The target is a nuclease from Legionella geestiana.

Target sequence: MTAPVYWVYILECENDSLYTGYTTNLLRRFEEHKRGIRCRYTRSFKPRAIAGAWYTEDRGQALSMERFLKSLGKAQKLAFITAPERLVEHFAHRGPVLIWEERDRQEVENGTQGMAGE

Starting nanobody, numbered sequentially like the target: EVQLVESGGGLVQAGGFLRLSCELRGSISSNSGSAWFRQAPGKEREFVAGMRRYEAYAEFVKGRFTISRDNAKSTVYLQMSSLKPEDTAIYFCARFTLRRVGDNHGLVKYWGRGTQVTVSS

The two are predicted to dock like this:
């Protein structure tokens, strides 16, 4: 059984700026940004990487996180990129807010049920 | 079949210590995250601590509780210190992982049945 998740992410762009977004499909949205699709800002300044991403089952929580991150200056966004658990601690009062990392892309795409050691 | 089994709860006096354990029985992705939640009577379940690559703590337990794991035993721990009567609750462990669903991802969740922690004054 799987549940849908909602993503909040920060992109590092070619002009060294940080772009904050919300999506229901992180990897597809990142590819759209790279191709300049449905975002004027990243059409002008192509993304270099997903600098940070968080996900939750609660859409309202994700939207609140996006609004909060968008209100921050670059230095404060960098602080959350460096210590992403702090955003989790800020928002995770009822359900899990989880941190996605770049290496998770391959594990999730190729994921199999792993053996837990005894 | 995945099962999470909590243990280590009990009755303890204020200022005391407990270590909760959460043993995974079965198999889950090695990139799963672990978390502890708690629920006091008449209240909603609330986040306590979590980890996968990063540890995160609710503000009300920072400096008092530590989450850790022993991968060889497939066990996640919650070390609780300086316990207060307001820490009285059922503590649940949870495992979370992403799984590919088509061109997207979904969250797979597993919950334990909980272990009671009672802190007397």

All structures and effects on binding here are computed estimates, and none has been tested by experiment.

Problem: The starting design is the first template, meaning the best design so far. Its CDR2 Tyr54 rests on target Pro84, Glu85 and Ile99, while CDR3 Leu107 touches target Glu57 and Leu98 and makes a backbone hydrogen bond with Ala3. What is the predicted binding consequence of Tyr54Ser+Leu107Tyr?

Solution: Greatly reduced binding, with no reliable pose. Serine may leave a gap, or tyrosine may crowd the leucine site.

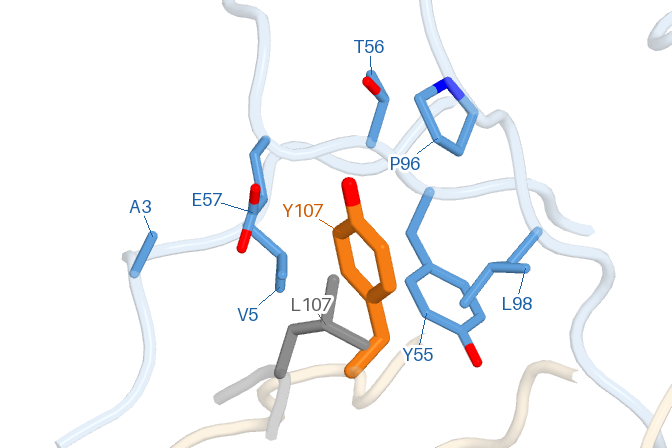
Leu107Tyr near target Ala3, Tyr55, Glu57 and Leu98, with the old side chain gray, the new one orange and the target blue. Only one of the repeated predictions is pictured each time, with dashes for its possible hydrogen bonds; some don't hold up in repeat predictions, and the text doesn't count them.

Problem: Binder Arg53 in CDR2 contacts target Glu101, and CDR3 Leu98 sits against target Trp7, Tyr55 and Trp100. What impact does Arg53Glu+Leu98Val have on binding strength?

Solution: Predicted strength falls sharply, and the pose is uncertain. Glutamate may repel target Glu101, and valine may fall short of the aromatic rings.

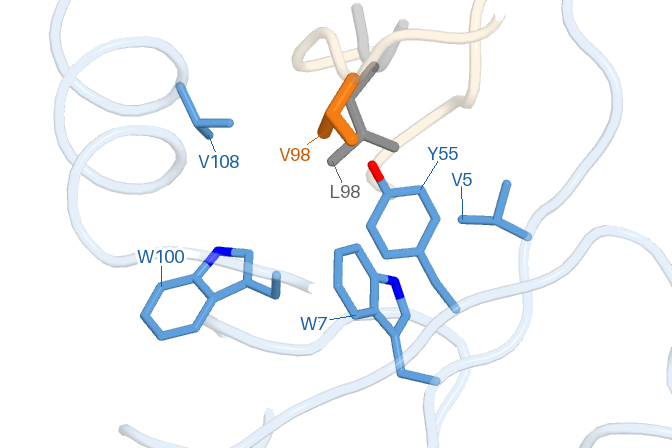
Leu98Val beside target Trp7, Tyr55 and Trp100.

Problem: Binder Ser27 in CDR1 has no lasting target contact, and Arg53 leans on target Glu101. How does Ser27Gly+Arg53Lys alter recognition?

Solution: Modelled recognition worsens. Lysine keeps the Glu101 contact, but binder Asn31 stops packing against target Glu107. Glycine may loosen CDR1.

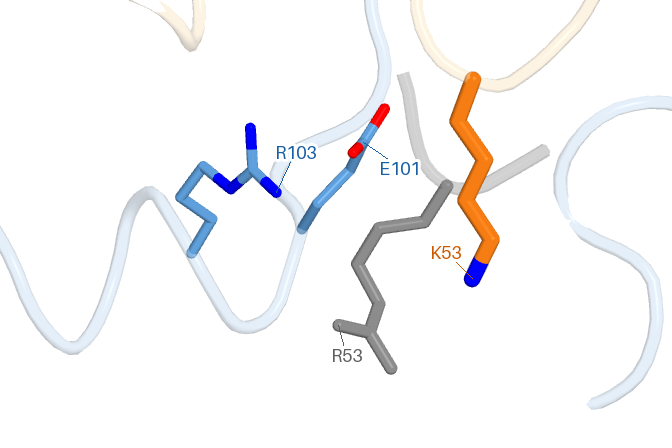
Arg53Lys near target Glu101 and Arg103.

Problem: Binder Ile28 in CDR1 makes no consistent contact, CDR3 Phe96 covers target Pro96 and Leu98, and Leu107 meets target Ala3, Glu57 and Leu98. What follows for binding from Ile28Lys+Phe96Trp+Leu107Phe?

Solution: Much weaker predicted binding, with no dependable placement. Two enlarged side chains around target Leu98 may crowd each other.

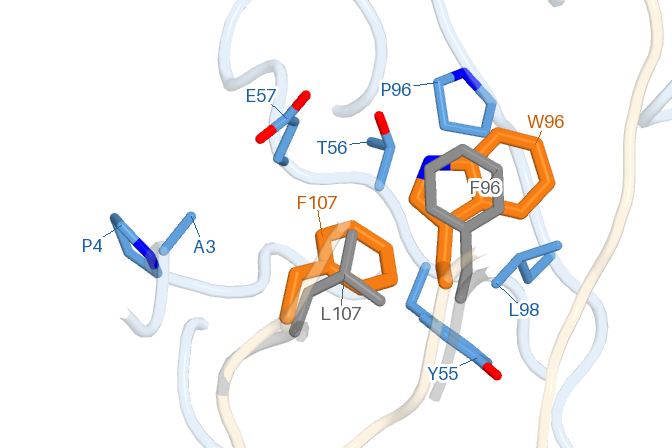
Leu107Phe and Phe96Trp near target Glu57, Pro96 and Leu98.

Problem: Binder Ala56 in CDR2 touches target Val88 and Glu89, and CDR3 Lys109 forms a salt bridge with target Glu57. How does Ala56Gln+Lys109Thr affect binding strength?

Solution: Predicted strength increases, and this mutant becomes the template. Gln56 lies against target Val88, Ala92 and Pro96 and hydrogen bonds to the Val97 backbone. Thr109 only grazes Glu57, so glutamine's reach and amide probably outweigh the lost salt bridge.

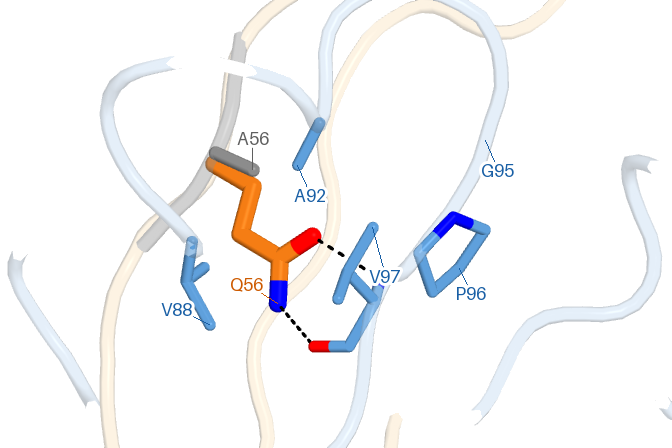
Ala56Gln among target Val88, Ala92, Pro96 and Val97, with the old binder overlaid on the new pose.

Problem: In CDR3, Phe96 covers target Pro96 and Leu98, His105 touches target Trp7 and Leu27 and hydrogen bonds to Glu109, and Gly106 skims target Thr2, Ala3 and Val5. What does Phe96Ile+His105Ile+Gly106Tyr do to recognition?

Solution: Recognition is predicted to worsen greatly. Ile96 loses target Leu98, Ile105 trades the hydrogen bond for contact with target Val108, and Tyr106 packs against Thr2. The lost bond may matter, as may glycine's backbone freedom.

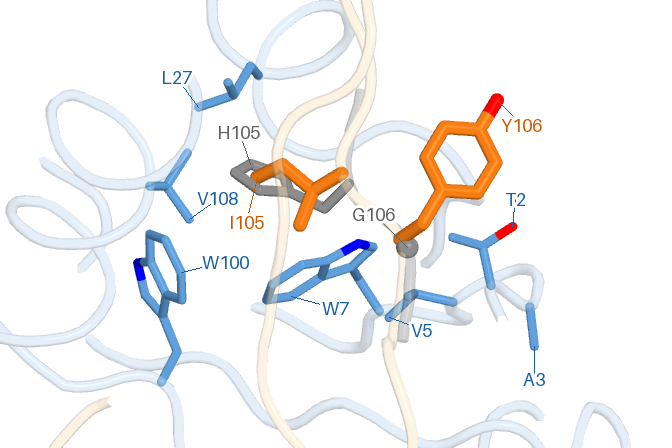
His105Ile and Gly106Tyr near target Thr2, Trp7, Leu27 and Val108.

Problem: Binder Glu59 in CDR2 brushes target His93, Leu98 nestles among target Val5, Trp7, Tyr55 and Val108, and Leu107 meets target Ala3 and Glu57. What is the binding consequence of Glu59Tyr+Leu98Gly+Leu107Phe?

Solution: Greatly reduced binding in the model. The pose shifts, Tyr59 still only brushes His93, and Phe107 gains neighbours but loses the Ala3 backbone bond. Gly98 hardly reaches the target, probably leaving a hydrophobic site unfilled.

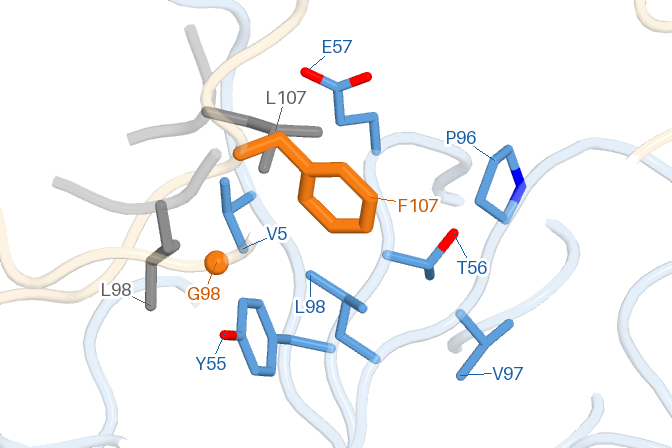
Leu107Phe and Leu98Gly near target Val5, Tyr55, Glu57 and Leu98.

Problem: Binder Tyr54 rests on target Glu85 and Ile99, and CDR3 Val108 on target Thr2. What impact does Tyr54Arg+Val108Trp have on binding strength?

Solution: Predicted strength drops steeply, and no convincing pose emerges. Arginine may replace the ring's packing poorly, or tryptophan may be too bulky.

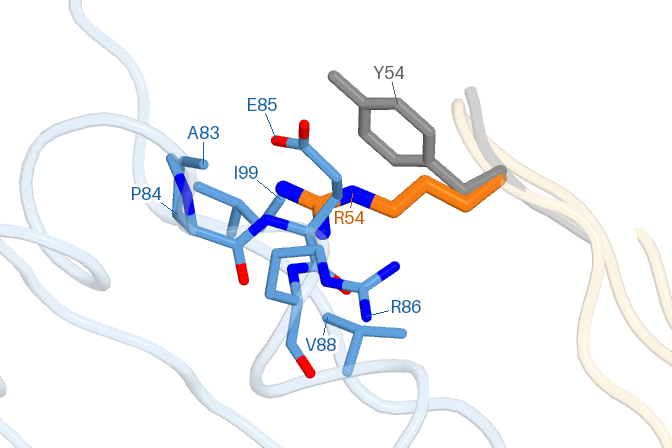
Tyr54Arg near target Glu85, Val88 and Ile99, with the mutant overlaid on the template's pose.

Problem: Binder Leu107 bonds to the backbone of target Ala3 and touches Glu57, which binder Thr109 just grazes. How does Leu107Met+Thr109Ser alter recognition?

Solution: Predicted recognition worsens. Met107 keeps both contacts and adds target Val5, Tyr55 and Leu98, while Ser109 remains marginal. The contacts do not explain the decline.

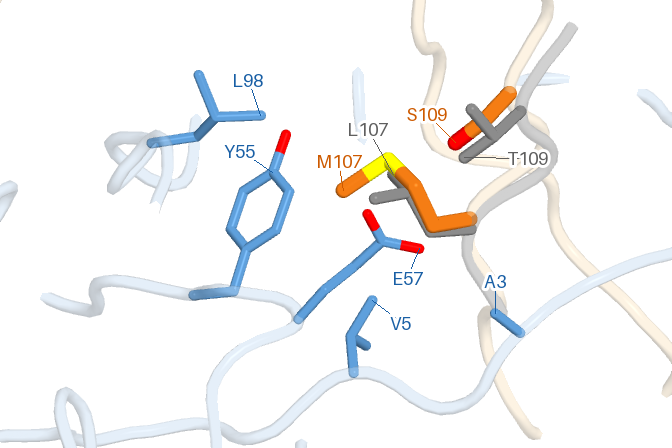
Leu107Met and Thr109Ser near target Ala3, Tyr55, Glu57 and Leu98.

Problem: Binder Ser30 in CDR1 brushes target Glu107, and CDR2 Tyr57 has a backbone hydrogen bond with target His93. What does Ser30Asp+Tyr57Leu mean for binding?

Solution: Essentially unaltered predicted binding, so the template stays. Asp30 forms a salt bridge with target Arg103, while Leu57 loses the bond and just skims Ala92. Gain and loss may cancel.

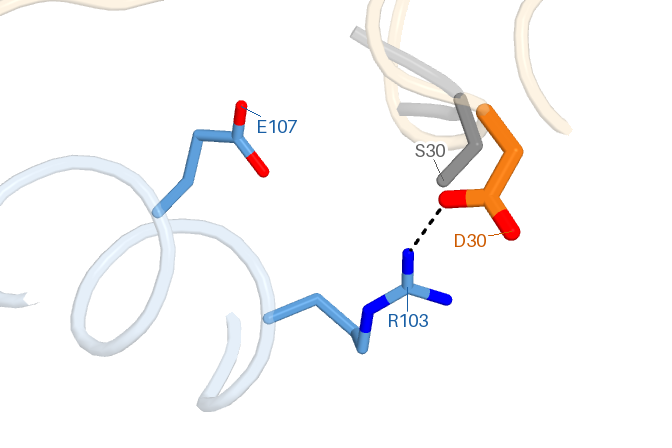
Ser30Asp near target Arg103 and Glu107.

Problem: Binder Ala58 in CDR2 lightly touches target His93, and Leu107 meets target Ala3 and Glu57. What happens to binding strength with Ala58Trp+Leu107Ile?

Solution: Computed strength decreases greatly. Ile107 keeps its contacts and adds target Val5 and Tyr55. Trp58 gains nothing, and neighbouring Tyr57 loses its bond to target His93, suggesting that the large ring disturbs CDR2.

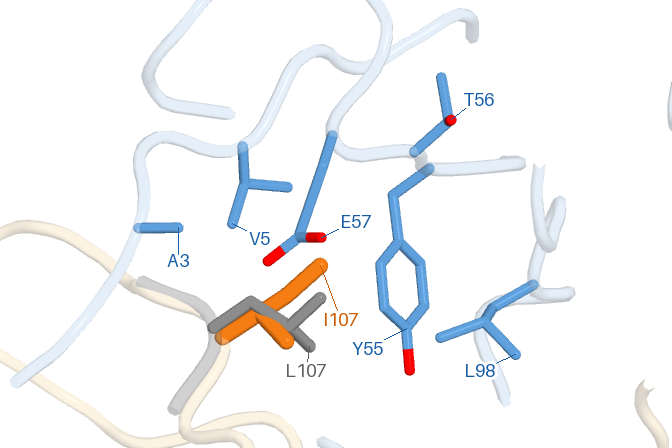
Leu107Ile near target Ala3, Val5, Tyr55 and Glu57.

Problem: Three binder residues hydrogen bond to the target: Gln56 to Val97, Tyr57 to His93 and His105 to Glu109. How does Gln56Phe+Tyr57His+His105Ile alter recognition?

Solution: Modelled recognition becomes far worse. Phe56 adds packing with target Leu98, and Ile105 with Trp100 and Val108, but all three bonds vanish. Extra hydrophobic contact apparently cannot replace them.

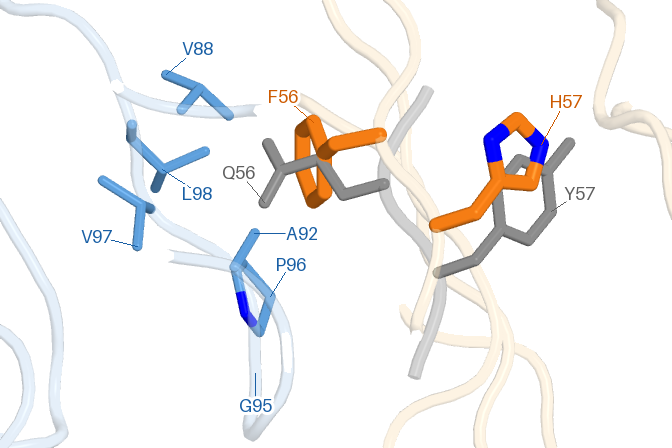
Gln56Phe and Tyr57His near target Val88, Ala92, Pro96 and Val97.

Problem: Binder Tyr54 rests on target Glu85 and Ile99, while Gln56 touches target Val88, Ala92 and Pro96 and bonds to Val97. What is the binding consequence of Tyr54Arg+Gln56Tyr?

Solution: Reduced predicted binding. Arg54 forms salt bridges with target Glu85 and Glu101, but Tyr56, now against Glu85 and Val88, lacks the Val97 bond. The pose shifts, and framework Phe47 leaves target Arg94, Gly95 and Pro96. The salt bridges seem insufficient compensation.

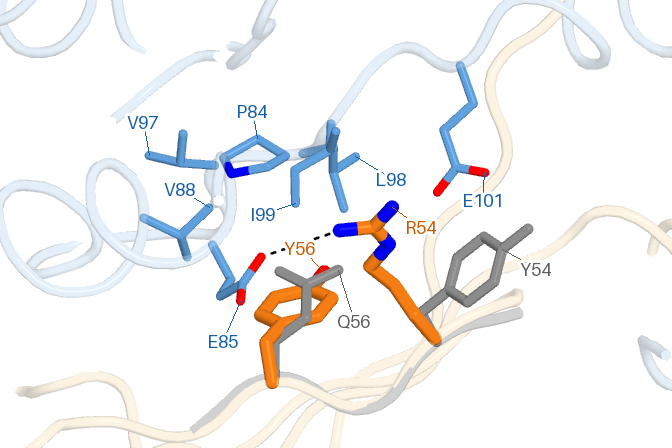
Gln56Tyr and Tyr54Arg near target Glu85, Val88 and Glu101, with the old binder overlaid on the new pose.

Problem: In CDR3, Arg100 forms a salt bridge with target Glu109, and Asn104 touches target Asn25 and hydrogen bonds to the Thr24 backbone. What impact does Arg100Gln+Asn104Lys have on binding strength?

Solution: Predicted strength falls sharply. Gln100 merely packs against target Val108, and Lys104 hardly reaches Asn25. Losing both polar links probably loosens the loop's hold.

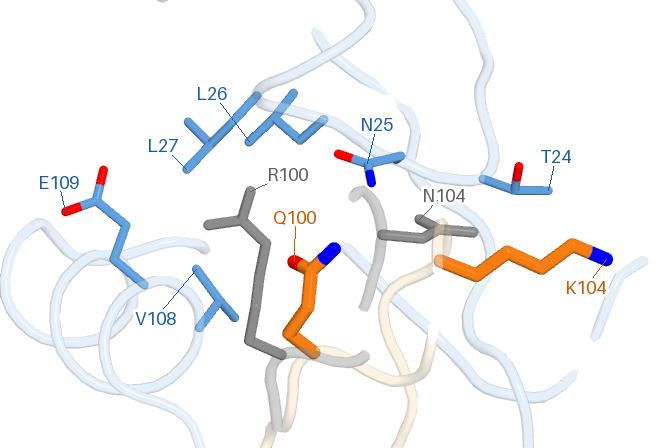
Arg100Gln and Asn104Lys near target Thr24, Asn25, Val108 and Glu109.

Problem: Binder Ala35 in CDR1 grazes target Pro96, Tyr57 bonds to target His93, and Leu107 meets target Ala3 and Glu57. What does Ala35Gly+Tyr57Arg+Leu107Phe do to recognition?

Solution: Recognition is expected to worsen. Gly35 loses contact and Arg57 loses the His93 bond, although Phe107 keeps its backbone bond and adds target Tyr55 and Leu98. No single cause stands out.

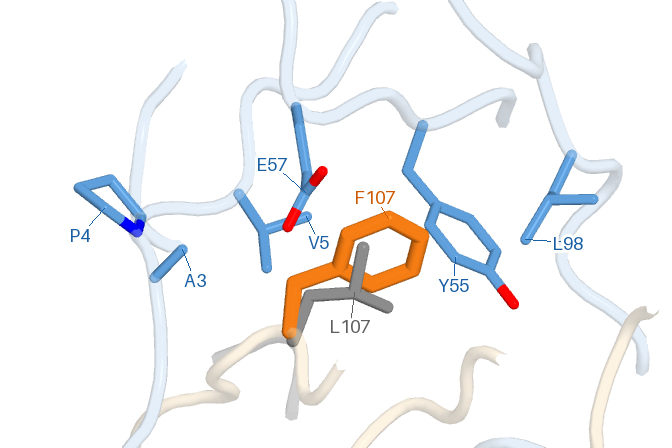
Leu107Phe near target Ala3, Tyr55, Glu57 and Leu98.

Problem: Binder Arg52 in CDR2 hydrogen bonds to target Tyr55, touches Leu98 and forms a salt bridge with Asp104, while binder Val108 touches target Thr2. What follows for binding from Arg52Lys+Val108Glu?

Solution: Enhanced predicted binding, making this mutant the template. Lys52 retains only the salt bridge, Glu108 still touches Thr2, and binder Leu107 regains target Leu98. The slimmer lysine may ease packing, but the contacts give no clear explanation.

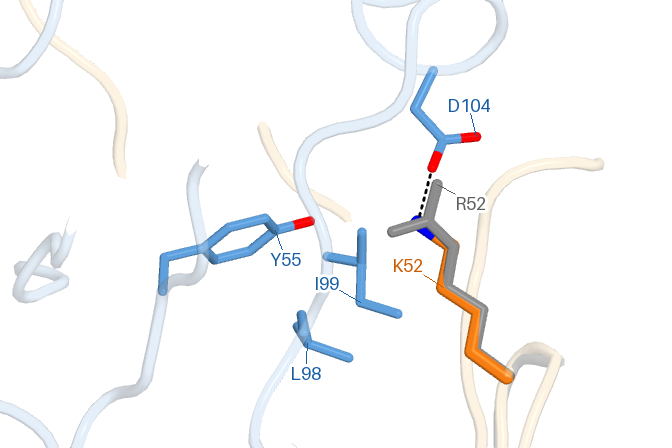
Arg52Lys near target Tyr55, Leu98 and Asp104.

Problem: Binder Gly33 in CDR1 has no stable contact, Arg53 forms salt bridges with target Glu101 and Asp104 but lies near positively charged Arg103, and Phe96 covers target Pro96 and Leu98. How does Gly33Ala+Arg53Ser+Phe96Lys affect binding strength?

Solution: Predicted strength increases, and the mutant becomes the template. Ala33 reaches target Leu98, while Lys96 keeps Pro96 and forms a salt bridge with target Glu57. Ser53 gives up the salt bridges but removes the like-charge pairing. Any of the three may contribute.

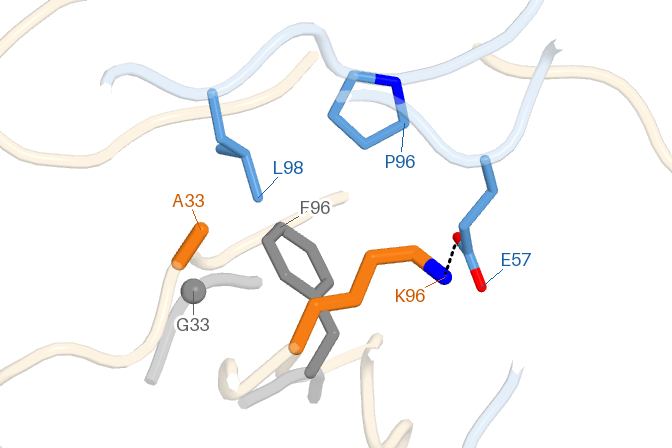
Phe96Lys and Gly33Ala near target Glu57, Pro96 and Leu98.

The best design carries Gly33Ala+Arg52Lys+Arg53Ser+Ala56Gln+Phe96Lys+Val108Glu+Lys109Thr. It is predicted to bind far better than the starting nanobody, with a confidently modelled interface.

Final sequence: EVQLVESGGGLVQAGGFLRLSCELRGSISSNSASAWFRQAPGKEREFVAGMKSYEQYAEFVKGRFTISRDNAKSTVYLQMSSLKPEDTAIYFCARKTLRRVGDNHGLETYWGRGTQVTVSS

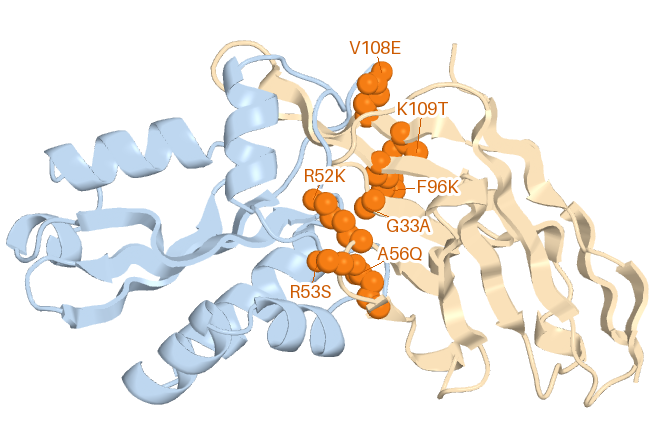
The final complex, with the target pale blue, the binder pale orange and the changed side chains as orange spheres.

What does this target want from a binder? Since changes always come in groups, preferences at single positions remain inferences. The predictions favor leucine at binder position 98, against target Trp7, Tyr55 and Trp100, and at 107, where the backbone pairs with target Ala3. They favor aromatic Phe47 over the target loop from Ala92 to Pro96, Tyr54 against Glu85, Val88 and Ile99, and His105 against Trp7 and Leu27. A small alanine at 33 reaches target Leu98.

Around this packing, they favor amides that bond to exposed target backbone: Gln56 to Val97 and Asn104 to Thr24. Positive charges suit the acidic surface, with binder Lys52 facing target Glu101 and Asp104, Lys96 facing Glu57, and Arg100 facing Glu109. Position 53, near target Arg103, can be small and neutral.

The predictions argue against shrinking binder Leu98, replacing Leu107 or Tyr54, adding large rings at 56, 58, 106 or 108, and trading hydrogen bonds for hydrophobic bulk. More contacts alone do not ensure better predicted binding.